Client: The target is a bacterial protein of the polyketide cyclase/dehydrase and lipid transport family, possibly a single domain of it. Its sequence is: MRRDRKLTIEVSRVAGCDPEAVMDLVRDPATWPRWQPEIVSTDGPAPLEEGDDVYGHASMLGFRVEGHSKTVAVRDDTYEEDVVVGVRMRIVYEVARDDEGRTVVTRRLSALLPGGIAGRVLSFFLKRRLTRMQNGVVEELVRQADGRARPSRRR

The starting design, a 63-residue minibinder, is: MTKEEKAEKVFKLLLATLRIMLKEVEEFRKKYGEEYEEYNNFKINSFVFLSAMAYKGFLDDLQ

Co-folded model of the target and the binder:
Amino acid sequence: MRRDRKLTIEVSRVAGCDPEAVMDLVRDPATWPRWQPEIVSTDGPAPLEEGDDVYGHASMLGFRVEGHSKTVAVRDDTYEEDVVVGVRMRIVYEVARDDEGRTVVTRRLSALLPGGIAGRVLSFFLKRRLTRMQNGVVEELVRQADGRARPSRRR
Amino acid sequence: MTKEEKAEKVFKLLLATLRIMLKEVEEFRKKYGEEYEEYNNFKINSFVFLSAMAYKGFLDDLQ
């Protein structure tokens, strides 16, 4: 078996709501099209639990592409999924408070690329583009969470 | 280099990479037959999908 190349991208944003409000969106696949613009439709349970499947369609260059997500792990502050949509990916969300009490949302995407020269060429072109896209996803996730939730509770 | 010339070079690079990958798949098939066709198809489909995304992203950056 040839060795695959892994491309990893991590992005973070501060939210103005409690971590739970962010996790509620992440674990509800019906919300995904609102903050992941490439996702057209989803079909899956809410809230997502370990082992759950989400099926859906994404739009790529005007074409509908079928996608599948399997929930790998769910914790109070973490959601992990394996995704196939033309490419295999692992996506991890971590939602925790920092030292100043601010909610920090981190999204980490790891994609499997073909090995050899194809993977090197793809990685060269994709890293900056995917980083920009993932930043946009997390920005919209935070905006949706903040707009749905009341301002973070004072404690 | 002009924006059109940059776009053409990137497109040609992606096509050249595809040709190399398809040759590698052909050589793999000669050695192993159809035993690993699921992997071969995954490799081809992944490259086509991701290269289209990469090219579109590059074009968007050129405005």

What is the site like?

Consultant: The target offers a hydrophobic helical face, including A118, V121, L122, F125 and L126, beside R128, R129 and R132. Nearby strands and loops add M60, L61, G86, V87, R88 and P114. Two binder helices lie against this surface. All structures and outcomes here come from a prediction model, and real binding may differ.

Client: Each trial mutates the parent sequence, meaning the best design so far. On the binder's second helix, L50 touches target V87, L122 and L126, and A54 touches F125 and L126. Does L50I+A54W sacrifice binding strength?

Consultant: Yes, predicted strength falls sharply, and the model finds no reliable pose. Tryptophan may crowd a space suited to alanine, but this trial cannot separate the mutations.

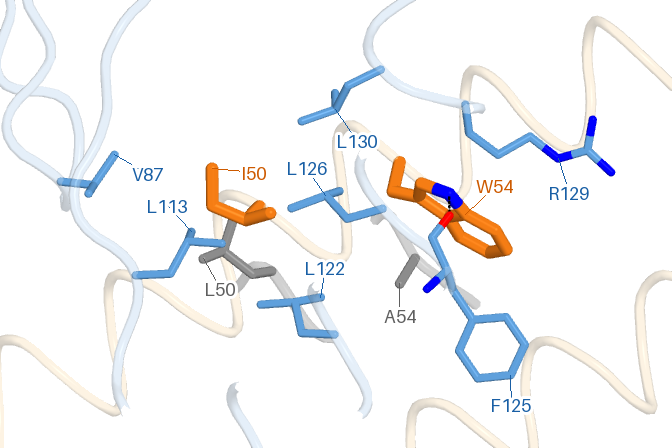
L50I+A54W near target V87, L122, F125 and L126, with old side chains gray, new ones orange and target residues blue. In every panel, a dashed line is a polar contact in that particular model; only those that persist from model to model count as bonds in the text.

Client: On the same helix, F47 rests against target A118 and L122. Would F47I be a step backward?

Consultant: Yes, predicted binding worsens greatly, with no dependable placement. Isoleucine is hydrophobic too, but probably lacks the ring's reach and broad face.

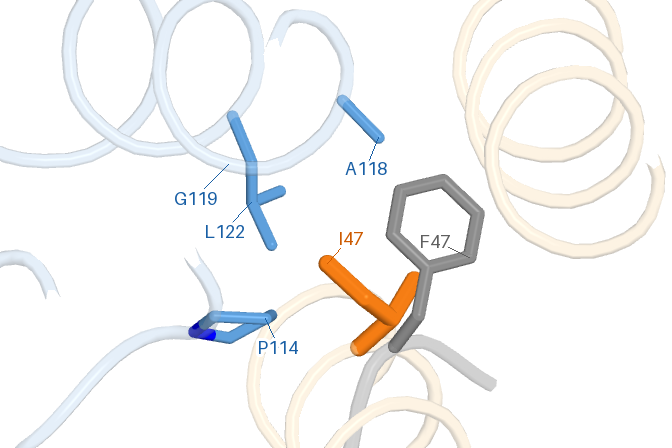
F47I beside target P114, A118 and L122.

Client: Next is L50I alone, at the leucine contacting target V87, L122 and L126. Up, down or flat?

Consultant: Far down in the prediction, again without a settled pose, so this mutation is damaging even without A54W. Isoleucine branches closer to the backbone, which likely fits this patch and the helix less well.

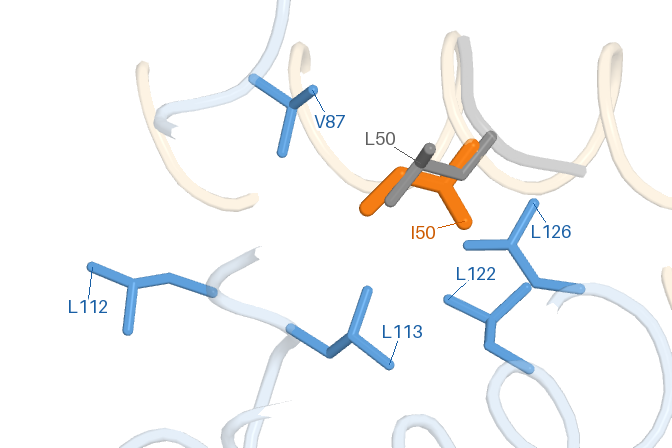
L50I among target V87, L113, L122 and L126.

Client: V10, on the binder's first helix, touches target F125, while F47 touches A118 and L122. After V10A+F47Y, does binding go down?

Consultant: No, it is predicted to go up, and this becomes the parent sequence. A10 still meets F125, and Y47 lies against P114. Binder M21 gains target P114 and L122, and binder F42 gains V84, though L50 loses L126. Aromatic rings often sit well on proline, but either mutation could be responsible.

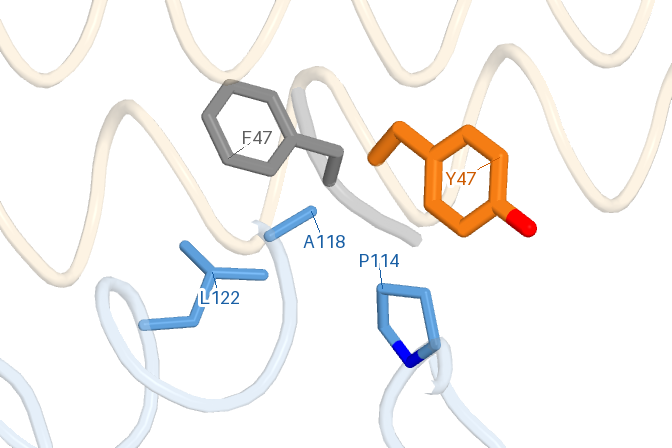
F47Y with target P114, A118 and L122.

Client: Binder L14 touches target F125, S51 grazes L122, and A54 meets F125 and L126. Is L14A+S51N+A54E a stronger or weaker binder than the parent sequence?

Consultant: Much weaker, by prediction, with no credible pose. Removing hydrophobic bulk and putting polar groups against a greasy helix could both hurt, and their shares are unknown.

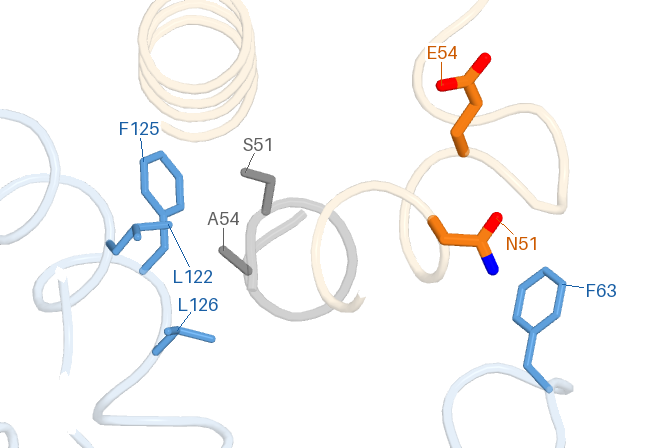
A54E and S51N near target L122, F125 and L126, with the variant laid onto the earlier design's pose.

Client: M21, on the first helix, contacts target P114, A118 and L122. True or false: M21V changes binding very little.

Consultant: False; predicted binding deteriorates badly. V21 only brushes A118. Binder Y47 gains L122 and L50 regains L126, but F49 loses L61, and the salt bridge from binder E24 to target R2 disappears. With these neighbors, valine seems too short to replace methionine.

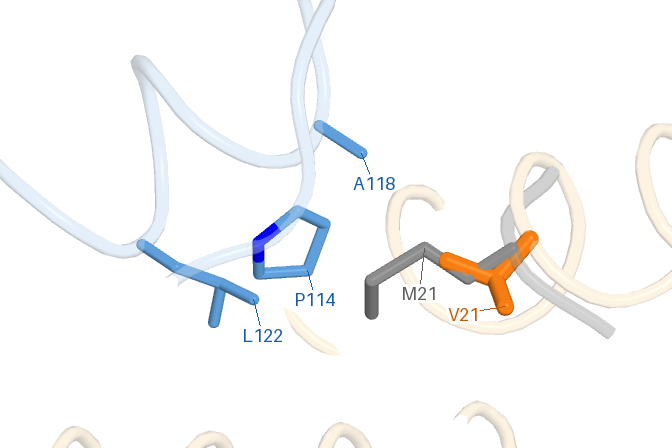
M21V facing target P114, A118 and L122.

Client: Binder F42 touches target V84, V87 and R88, M53 touches L61, and D61 forms a salt bridge with R132. Does F42W+M53Q+D61E sacrifice strength?

Consultant: Yes, a great deal of predicted strength. W42 meets D4, R88 and L112, Q53 hydrogen-bonds to R129, and E61 pairs with R128 and R132. Meanwhile binder M21 loses P114 and L122, and E24 loses R2. The new polar contacts apparently cannot make up for the disturbed packing.

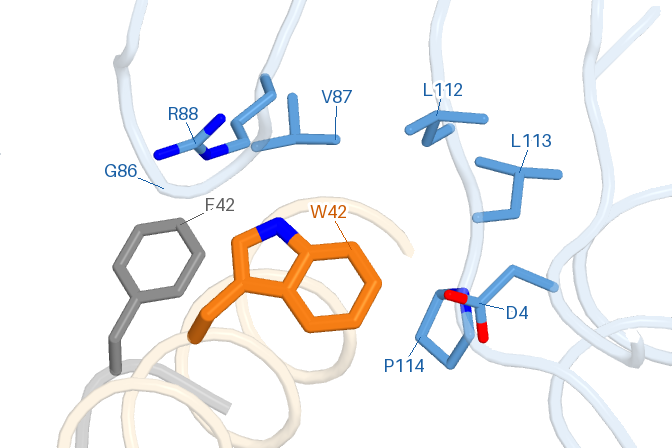
F42W near target D4, V87, R88 and L112.

Client: F49, on the second helix, lies against target M60, L61 and V87. Would F49L be a step backward?

Consultant: No, a predicted step forward, and it joins the parent sequence. L49 touches M60 and G86, and binder F42 now reaches G86 too. A smaller hydrophobic side chain may let the helix settle against this loop.

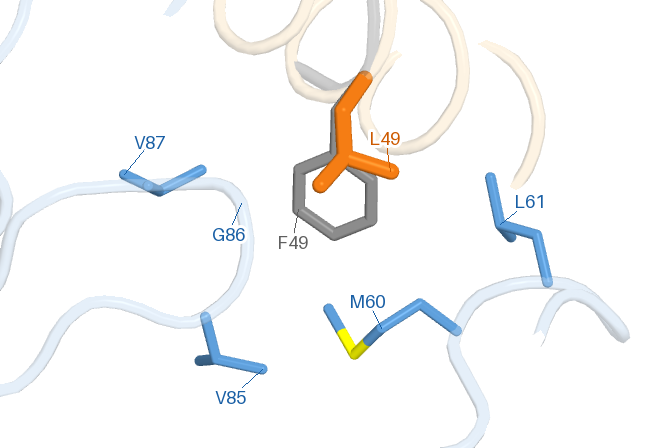
F49L beside target M60, L61, G86 and V87.

Client: Binder L14 contacts target F125, I20 skims I117, and Y47 rests on P114. Up, down or flat after L14F+I20L+Y47Q?

Consultant: Steeply down in the model, which cannot place the binder with confidence. Losing the ring at 47 is a plausible cause, given F47I, though extra bulk at 14 could also matter.

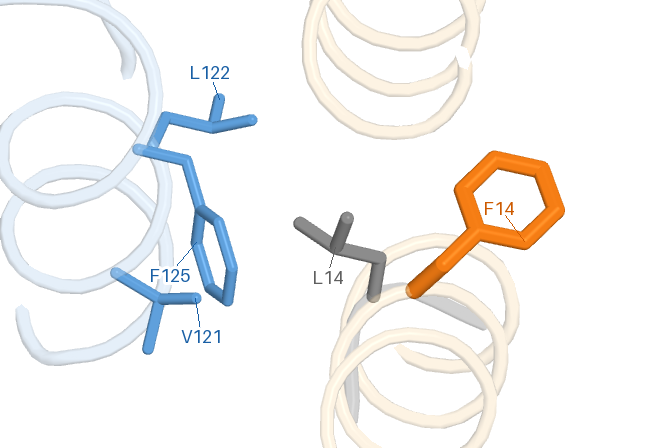
L14F near target V121, L122 and F125, with the variant overlaid on the earlier design's pose.

Client: Binder M21 touches target P114, A118 and L122, while N40 has no lasting contact. After M21V+N40I, does binding go down?

Consultant: Yes, it is expected to go down. V21 keeps only P114, I40 stays off the target, and L50 loses L122. Binder Y39 gains target M1 and K43 pairs with target D4, but these seemingly fail to offset thinner packing on the helix.

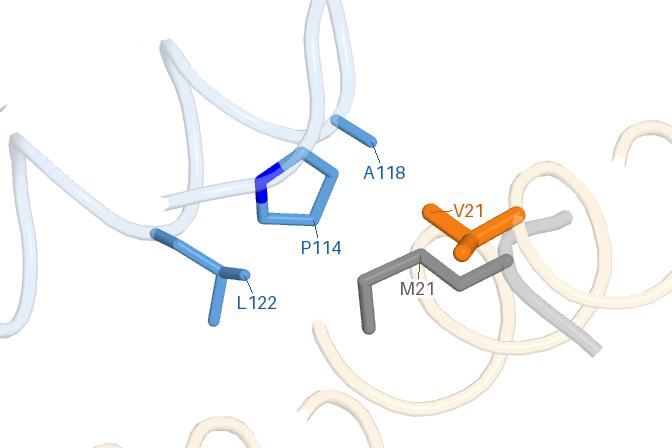
M21V alongside target P114, A118 and L122.

Client: M21 has those same partners, and E34, in the binder's loop, has no steady one. Is M21V+E34D stronger or weaker than the parent sequence?

Consultant: Far weaker, as computed, and no convincing pose emerges. Shortening residue 21 may contribute, but the contacts do not explain any effect of E34D.

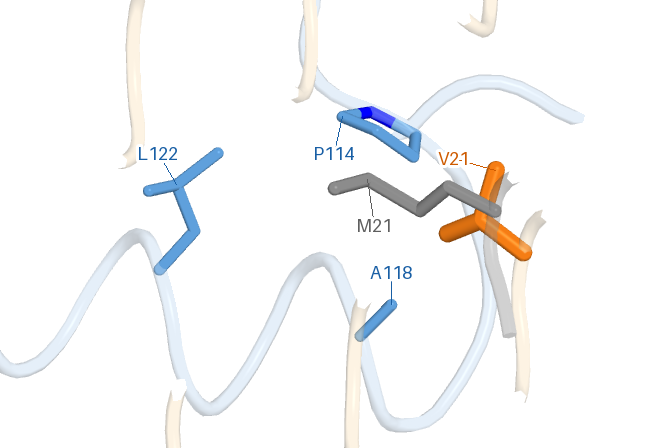
M21V near target P114, A118 and L122.

Client: Binder Y47 sits against target P114. True or false: Y47N changes binding very little.

Consultant: False; modelled binding deteriorates severely, leaving the pose uncertain. Small, polar asparagine probably cannot cover the proline. Together with F47I, this argues for an aromatic ring here.

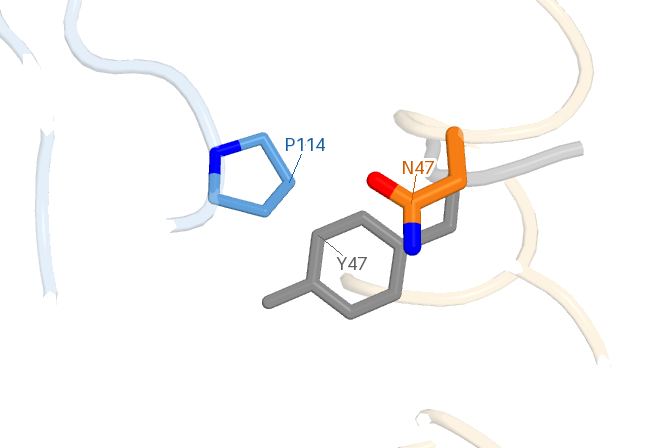
Y47N next to target P114.

Client: Binder L14 and F58 both touch target F125, and L50 touches V87, L113 and L122. Does L14R+L50A+F58L sacrifice strength?

Consultant: Yes, the predicted loss is large, with no trustworthy pose. Alanine probably leaves a hollow at 50, while the other mutations put a charge and a smaller side chain by F125. Any of them could contribute.

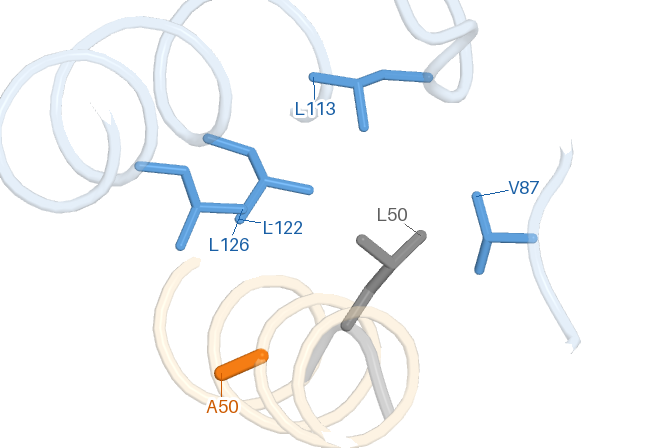
L50A among target V87, L113, L122 and L126.

Client: Binder I20 grazes target I117, and M53 contacts M60 and L61. Would I20K+M53W be a step backward?

Consultant: Yes, predicted binding worsens greatly. K20 makes no stable contact. W53 keeps M60 and L61 and adds L126, R129, L130 and M133, with a backbone hydrogen bond to R129. Yet the pose shifts and E24 loses R2, so the big ring may gain its contacts by displacing the binder.

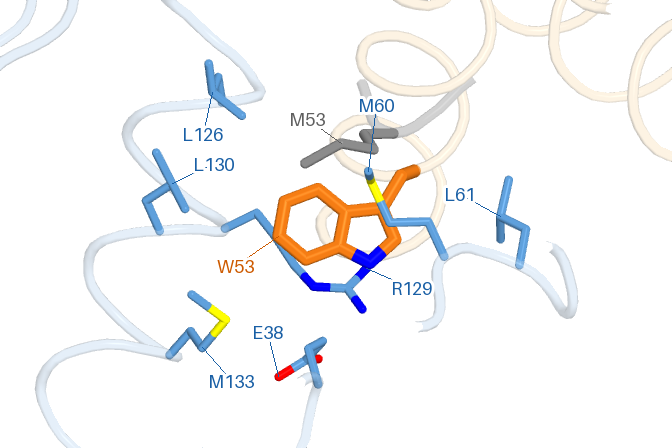
M53W with target M60, L61, L126, R129, L130 and M133.

Client: Binder M21 touches target P114, A118 and L122, I44 has no steady partner, and S51 brushes L122. Up, down or flat after M21V+I44T+S51V?

Consultant: Up, in the prediction, and all three mutations enter the parent sequence. V21 touches P114, T44 stays clear, V51 still only brushes L122, and binder T17 gains L122. Since the earlier M21V variants fare poorly, its companions probably matter. Valine at 51 may suit the hydrophobic surroundings, but nothing isolates it, and the contacts explain little.

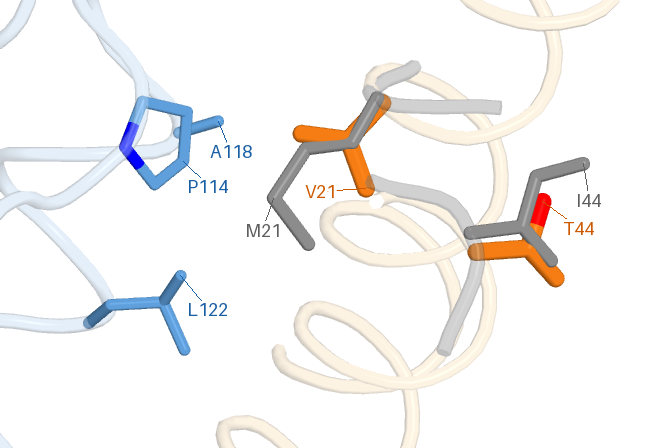
M21V and I44T, with target P114, A118 and L122.

Client: Binder L14 lies against target F125. After L14K, does binding go down?

Consultant: Yes, it is predicted to plunge, and the pose is unresolved. Lysine likely brings an unpaired charge into hydrophobic packing. The variants with alanine, phenylalanine or arginine here also fare badly, although those carry other mutations.

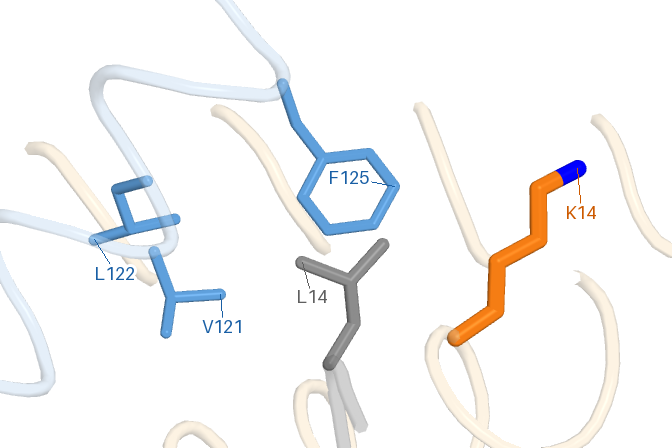
L14K near target V121, L122 and F125, with the variant placed on the earlier design's pose.

Client: Binder L13 touches target V121 and F125, I20 skims R2, I117 and A118, and F42 contacts V84, G86 and R88. Is L13I+I20E+F42W stronger or weaker than the parent sequence?

Consultant: Weaker, the model predicts. I13 only grazes its partners, E20 has no steady contact, W42 keeps just V84, and E24 loses R2. The loosening may be shared among all three sites.

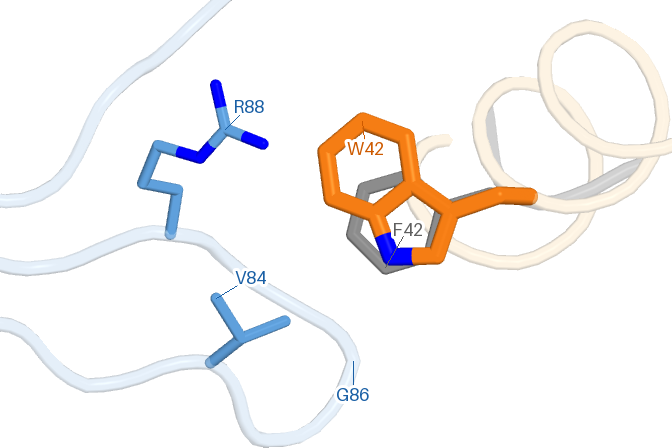
F42W beside target V84, G86 and R88.

Client: Which design is best overall?

Consultant: The one carrying V10A+M21V+I44T+F47Y+F49L+S51V. It is predicted to bind far better than the start, with a confidently modelled interface. Its sequence is: MTKEEKAEKAFKLLLATLRIVLKEVEEFRKKYGEEYEEYNNFKTNSYVLLVAMAYKGFLDDLQ

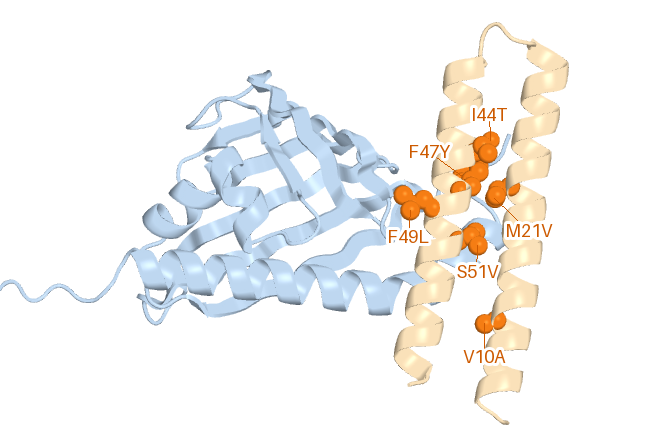
The final complex, with the target pale blue, the binder pale orange and side chains that differ from the start as orange spheres.

Client: So what does this target want from a binder?

Consultant: The predictions favor closely fitted hydrophobic packing. The clearest preferences are binder L14 against target F125, an aromatic ring at 47 near P114, L50 against V87, L113 and L122, and leucine over phenylalanine at 49, by M60 and G86.

Binder A10, L13, A54 and F58 also surround target F125, T17 meets V121 and L122, F42 covers V84 and R88, and M53 covers M60 and L61, though their individual importance is untested. Valine at 21 is favored only alongside T44 and V51.

Polar contacts complete the interface: binder S46 with the backbone of target G86, and acidic E24, D60 and D61 with target R2, R129 and the R128/R132 pair, respectively.

The predictions argue against lysine at 14, isoleucine at 47 or 50, and asparagine at 47. Tryptophan at 42, 53 or 54 appears only in poorer combinations, so extra bulk deserves caution even when it adds contacts.